# Fitting a nanobody to dihydrofolate reductase

How does a protein loop grip a surface where oily side chains lie among charges and exposed backbone? This site on dihydrofolate reductase from Lactobacillaceae poses that problem: covering nonpolar groups is favorable, but polar groups that lose their water need new partners. All structures and binding outcomes here come from computed models of the complex, not from measurement.

Target sequence: MLSYVWAEDEKGAIGYQGRLPWHLPADLAHFKAKTMGHPMLMGRKTFESLPGLLPGRQHVVLSTRKLDLPAGVLQLKSEEEVSAWLKEQAGEVCVIGGSSLFALLADQVDKLEVTRIKGIFSADTYMPNLDWAAFALVKSEAHRADGKNKYDYVFETYLRKK

Starting nanobody: QVQLQESGGGLVQAGGSLRLSCAASGRTISSYNMGWYRQAPGKERELVATISWYGKTNYADSVRGRFTIARDNAKNTVYLQMNSLNPEDTAVYYCNALRKGIYAPGEENYWGQGTQVTVSS

The two are predicted to dock like this:
Amino acid sequence: MLSYVWAEDEKGAIGYQGRLPWHLPADLAHFKAKTMGHPMLMGRKTFESLPGLLPGRQHVVLSTRKLDLPAGVLQLKSEEEVSAWLKEQAGEVCVIGGSSLFALLADQVDKLEVTRIKGIFSADTYMPNLDWAAFALVKSEAHRADGKNKYDYVFETYLRKK
Amino acid sequence: QVQLQESGGGLVQAGGSLRLSCAASGRTISSYNMGWYRQAPGKERELVATISWYGKTNYADSVRGRFTIARDNAKNTVYLQMNSLNPEDTAVYYCNALRKGIYAPGEENYWGQGTQVTVSS
């Protein structure tokens, strides 16, 4: 199963200067819950923007450049290598970004785990247009802002239609 | 929460070499971007070299090819190998640990106390 896990604002913003455009602890916890125990497939810029290796999750980086990566990080060097590697995965694989990788695998993704954040933030990176008509909303959890989470947000799960 | 202690400074003749060490305690440095900065008398503190948590290095133009930064996460230590030293390298050298990025709860930035490097002609 191939899943996308990300958060976006009302304009589809997903990043700003190597950080998330917002601080939302509930989304950090949700991201951890959705990715824990699964391989994370990501582009080079997303990997470089992480605050270190995330515990309990295999890091898989797509880049055509030869990279000197930490022990335990897998590099895939082409779309063909990604396809071959995905065919060998028995469980769920989580794509966590960036926008180019989301666009690349859009026809193959089975499940969308998106956090909809209320607001419009300064951003330099945006989610690509997905064919939303190909997916059905199967779960929606709305949350209001609170003391630690300054924005309203919704956790949504979509599955690709048969 | 990260404490940084520099060592390995001292007096060296021009053309010589020194190896600085930065020992970290309190937390492993494996998730931190590490760096060396220096400050000469009457000057602003300036970047010398950085090494990202994933191992990518960057150097100031004035030291490129002469200095090498390296990290040893198992020993919780960062090194600066300084070769072909000249009097203009004379400064207090500071270790820095920085953590930021996506899915980080916030920015963390720590500095050591510094170690003096003096290069005589």

Numbering runs sequentially along each chain. Each candidate is made from, and compared with, the parent sequence, meaning the best design so far.

## The CDR2 and CDR3 loops

Could Tyr54→Trp boost the nanobody's affinity? No, it is predicted to reduce binding. Tyr54, in CDR2, rests against the target's Phe47, Glu48 and Pro70. With tryptophan, the model finds no reliable binding arrangement, perhaps because the larger ring fits this patch poorly.

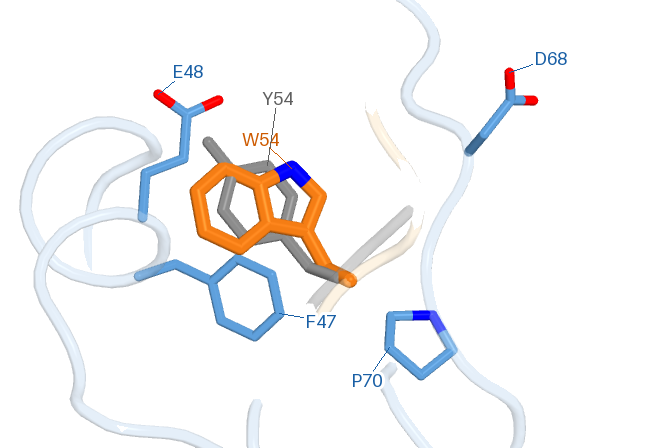
Tyr54→Trp, with the old side chain gray, the new one orange, and target Phe47, Glu48, Asp68 and Pro70 blue. Only one of the repeated predictions is pictured each time, with dashes for its possible hydrogen bonds; the description keeps to bonds found in a majority of the models.

Is Ile102→Leu with Pro105→Glu a gain, a loss or a wash? A predicted gain, and both CDR3 mutations carry forward. Ile102 touches target Arg19, Leu20, Ser49 and Leu50, with a backbone hydrogen bond to Ser49. Leucine trades Leu50 for Gly18 and Thr46 and adds a backbone bond to Gly18, while the binder's Tyr103 picks up Leu50. Position 105 only grazes target His23 and Leu28 either way. Leucine's shifted branch may seat the loop better, though neither mutation is tested alone.

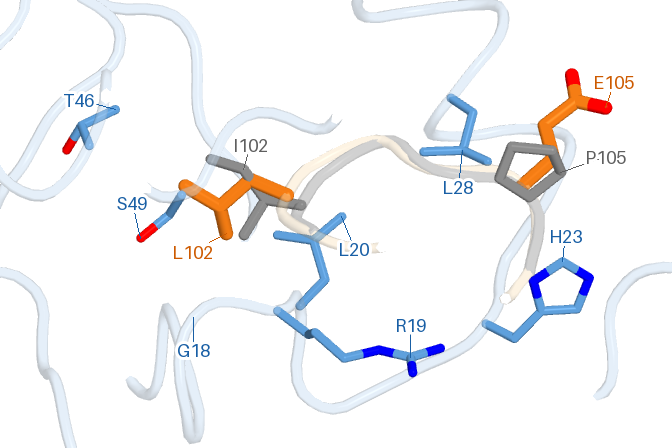
Ile102→Leu and Pro105→Glu among target Gly18, Arg19, Leu20, His23, Leu28, Thr46 and Ser49.

Is Tyr54→Ile with Ala104→Lys deleterious? Yes, severely so in the prediction. The pair removes the ring beside target Phe47 and Pro70 and puts a long, charged chain where alanine meets target Pro51. Either change could explain why no convincing complex emerges.

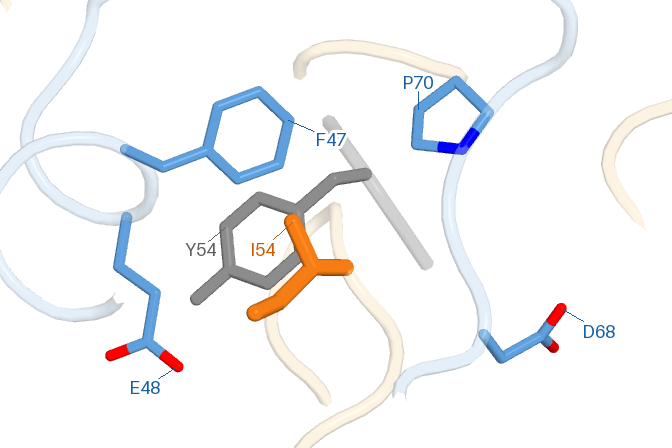
Tyr54→Ile beside target Phe47, Glu48, Asp68 and Pro70.

## The rim and the base of CDR3

Would Ser31→Tyr with Gly101→Phe disrupt binding? Yes, modelled binding falls sharply. Ser31 in CDR1 brushes target Pro51 and Gly52, while Gly101 skims Gly18, Arg19, Ser49 and Pro51. Adding both rings leaves the nanobody's placement uncertain, suggesting that light contact need not mean spare room.

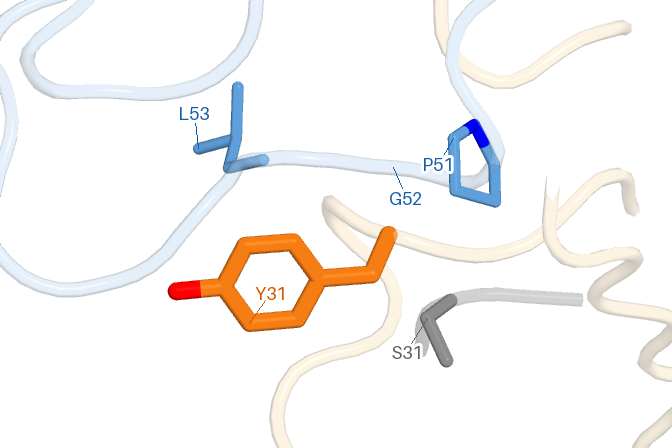
Ser31→Tyr near target Pro51, Gly52 and Leu53.

Does the Leu98→Glu candidate outperform the parent sequence? Yes, it is predicted to bind better, and Glu98 is kept. Neither residue at this CDR3 position makes lasting contact with the target, so the contacts do not explain the gain.

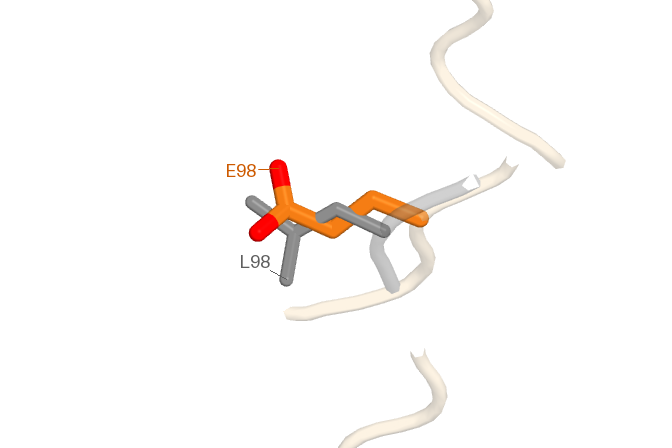
Leu98→Glu, with no target residue close enough to draw.

## The loops around target Ser49 and Phe47

Would adopting Gly101→Leu and Leu102→Phe improve the binder? No, it is a major predicted setback, with no dependable fit. In the parent sequence, Gly101 lightly touches the target and Leu102 bonds through its backbone to target Gly18 and Ser49. Extra bulk or lost flexibility may upset that close approach.

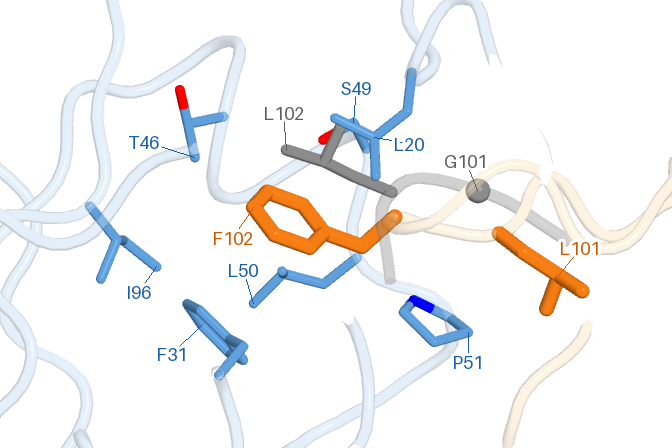
Gly101→Leu and Leu102→Phe among target Leu20, Phe31, Thr46, Ser49, Leu50 and Pro51.

Could Leu102→Gly strengthen binding? No, it is expected to weaken it greatly, and the complex becomes uncertain. Glycine retains the backbone groups needed for hydrogen bonding, so the loss probably reflects a floppier loop or the missing side chain against target Arg19, Leu20, Thr46 and Ser49.

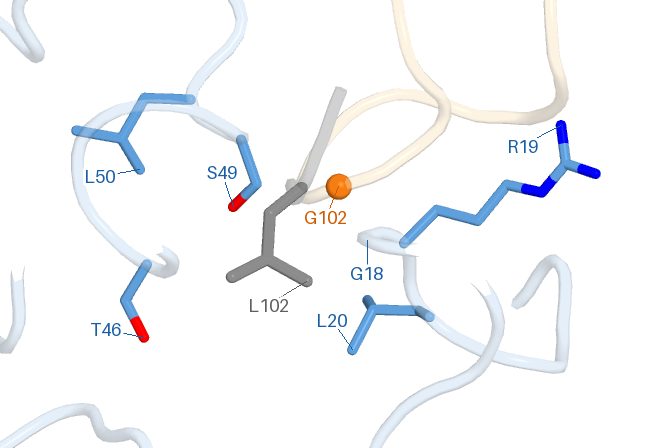
Leu102→Gly beside target Gly18, Arg19, Leu20, Thr46 and Ser49.

Do Trp53→Arg and Tyr54→Val together bring a gain, a loss or neither? A large computed loss, with no trustworthy placement. Trp53 lies against target Phe47 and the stretch from Leu50 to Leu53, hydrogen bonding to Leu50's backbone, while Tyr54 covers the adjoining patch. Flexible arginine and small valine presumably cannot replace that broad aromatic surface.

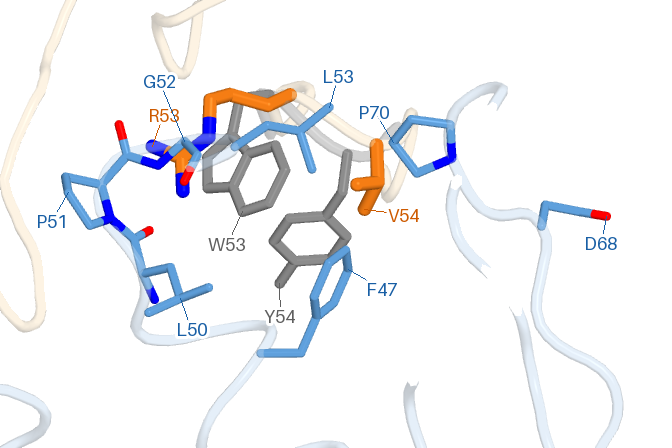
Trp53→Arg and Tyr54→Val, overlaid on the earlier design's pose, near target Phe47, Leu50, Leu53 and Pro70.

Is Tyr54→Thr harmful to binding? Yes, the prediction is worse. Tyrosine sits snugly against target Phe47, Glu48 and Pro70, whereas threonine scarcely reaches Phe47, Glu48 and Asp68. The binder's Trp53 also loses contact with target Pro51. A hydroxyl without the ring appears insufficient.

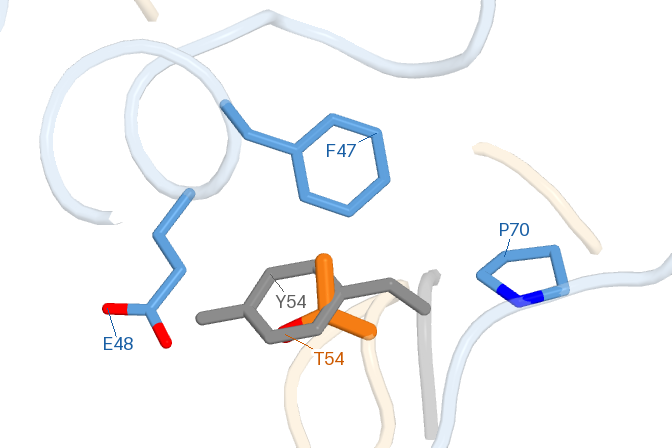
Tyr54→Thr beside target Phe47, Glu48 and Pro70.

Would Arg99→Ala with Leu102→Phe disturb the interface? Yes, predicted binding drops steeply and no clear arrangement remains. Alanine removes the long chain resting on target Pro51, while phenylalanine may crowd leucine's place beside Leu20 and Thr46. Both candidates with Phe102 fare badly, but each carries another mutation.

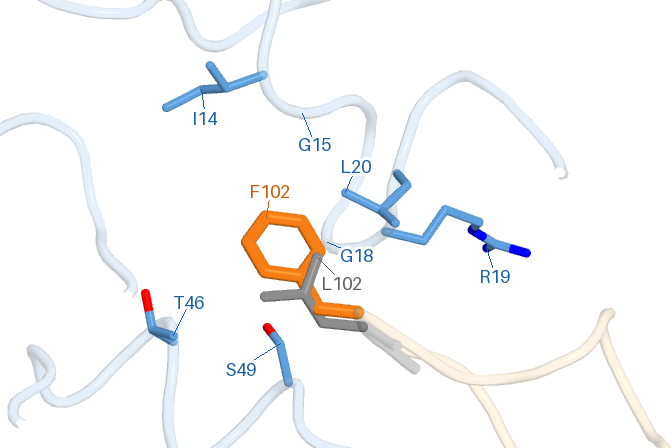
Leu102→Phe among target Ile14, Gly18, Leu20, Thr46 and Ser49.

## The Phe31 pocket and the CDR1 edge

Does the Tyr103→Arg candidate bind better than the parent sequence? No, it underperforms badly in the model. Arginine keeps tyrosine's contacts with target Leu20, Leu28 and Phe31 and even adds a salt bridge to Asp27. Stripping water from charges in such oily surroundings may cost more than the bridge repays.

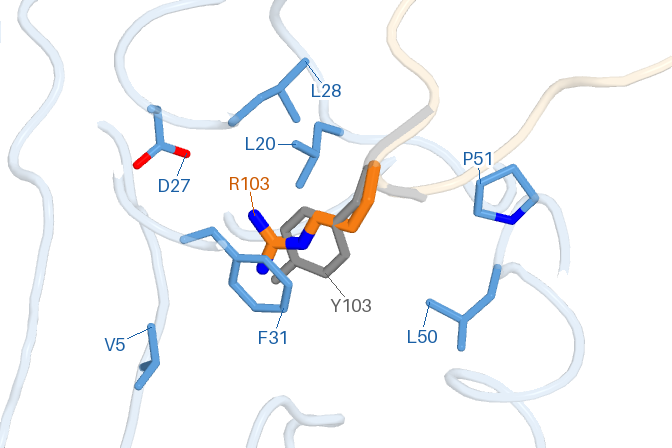
Tyr103→Arg among target Leu20, Asp27, Leu28 and Phe31.

Would switching to Ser31→Ile improve the design? No, it is a predicted setback. Serine grazes target Pro51, Gly52 and Leu53, but isoleucine grazes only Pro51. The added hydrocarbon apparently finds nothing useful to cover.

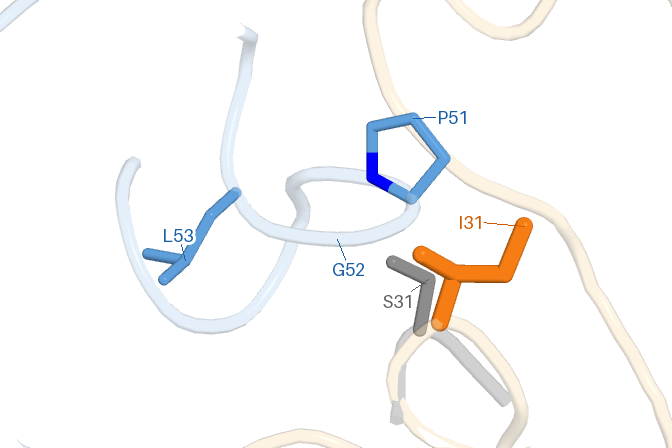
Ser31→Ile near target Pro51, Gly52 and Leu53.

Could Ser31→His with Tyr103→Ile raise affinity? No, expected binding is far weaker, and the fit is unresolved. Histidine enlarges a residue at the rim, while isoleucine replaces the ring against target Leu20, Leu28 and Phe31. That pocket may need shape as well as oiliness, though either mutation could be responsible.

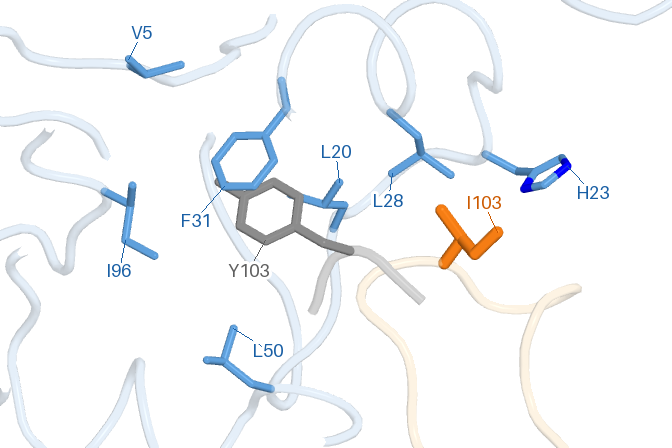
Tyr103→Ile, overlaid on the earlier design's pose, among target Leu20, Leu28, Phe31 and Leu50.

What about Ser31→Tyr with Gly101→Arg: gain, loss or wash? A heavy predicted loss. Small residues that skim target Pro51 and its neighbors again become large, and the model cannot place the nanobody reliably. Crowding is plausible, but Tyr31 also appears in the earlier pairing, so position 101's share is unknown.

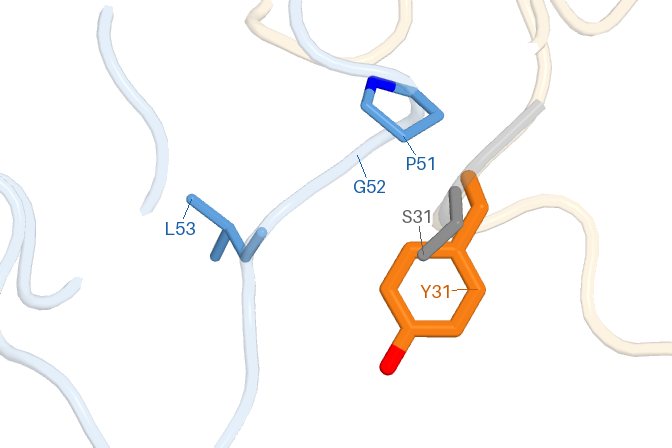
Ser31→Tyr beside target Pro51, Gly52 and Leu53.

## CDR3 beside target Pro51 and His23

Is Asn33→Asp with Ala104→Tyr deleterious? No, it is predicted to be advantageous, and both join the parent sequence. Position 33 makes no persistent contact before or after, and Tyr104, like alanine, meets target Pro51. Elsewhere, the binder's Glu105 settles against target His23, its Lys100 is no longer close to the like-charged target Arg19, and its Trp53 loses Pro51. A ring against proline and reduced repulsion could both help, but the mutations' effects cannot be separated.

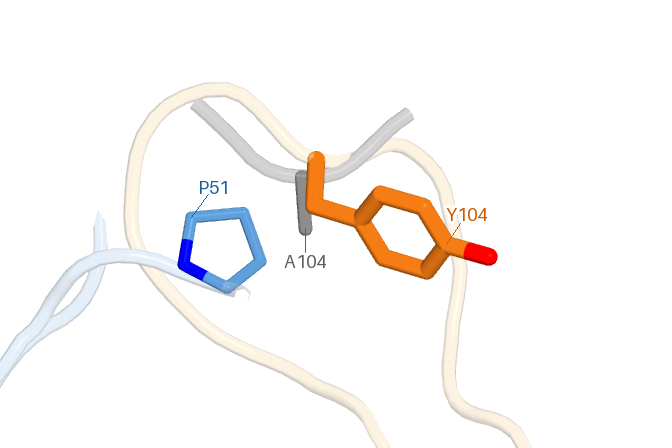
Ala104→Tyr beside target Pro51.

Would Glu105→Met with Gly106→Thr disrupt binding? Yes, drastically in the model, which yields no credible complex. Glu105 lies along target His23, Pro25 and Leu28, and Gly106 just reaches Arg19. Losing the negative charge or restricting the loop's bend could account for the result.

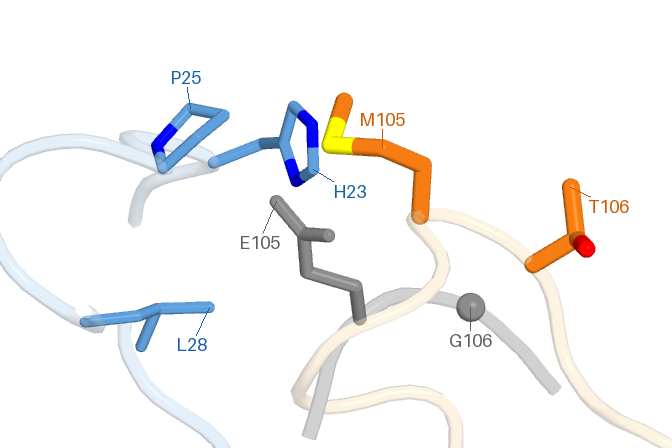
Glu105→Met and Gly106→Thr, overlaid on the earlier design's pose, near target His23, Pro25 and Leu28.

## The whole interface

The best design carries Asn33→Asp, Leu98→Glu, Ile102→Leu, Ala104→Tyr and Pro105→Glu. It is predicted to bind far better than the starting nanobody, with a confidently modelled interface.

Final sequence: QVQLQESGGGLVQAGGSLRLSCAASGRTISSYDMGWYRQAPGKERELVATISWYGKTNYADSVRGRFTIARDNAKNTVYLQMNSLNPEDTAVYYCNAERKGLYYEGEENYWGQGTQVTVSS

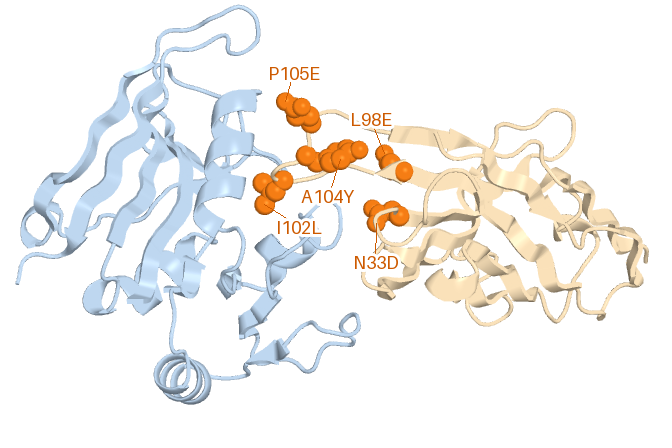
The final complex, with the target pale blue, the binder pale orange and the mutated side chains as orange spheres.

What does this target want from a binder? In CDR2, the predictions favor aromatic Trp53 and Tyr54 around target Phe47. In CDR3, they favor aliphatic Leu102 beside target Leu20 and Thr46, its backbone bonded to Ser49, and an uncharged ring, Tyr103, against Leu20, Leu28, Phe31 and Leu50.

Around that core, the binder's Tyr104 touches target Pro51 and its Arg99 bonds to that proline's backbone. Its Glu105 rests by target His23, and its Glu107 forms a salt bridge with target Arg19. Glu98 is favored without steady contact, while Asp33 is supported only alongside Tyr104.

The predictions argue against replacing Tyr54, stripping the side chain from 102, putting arginine at 103 or enlarging Ser31. More tentatively, since the evidence comes from paired mutations, they favor keeping glycine at 101 and 106.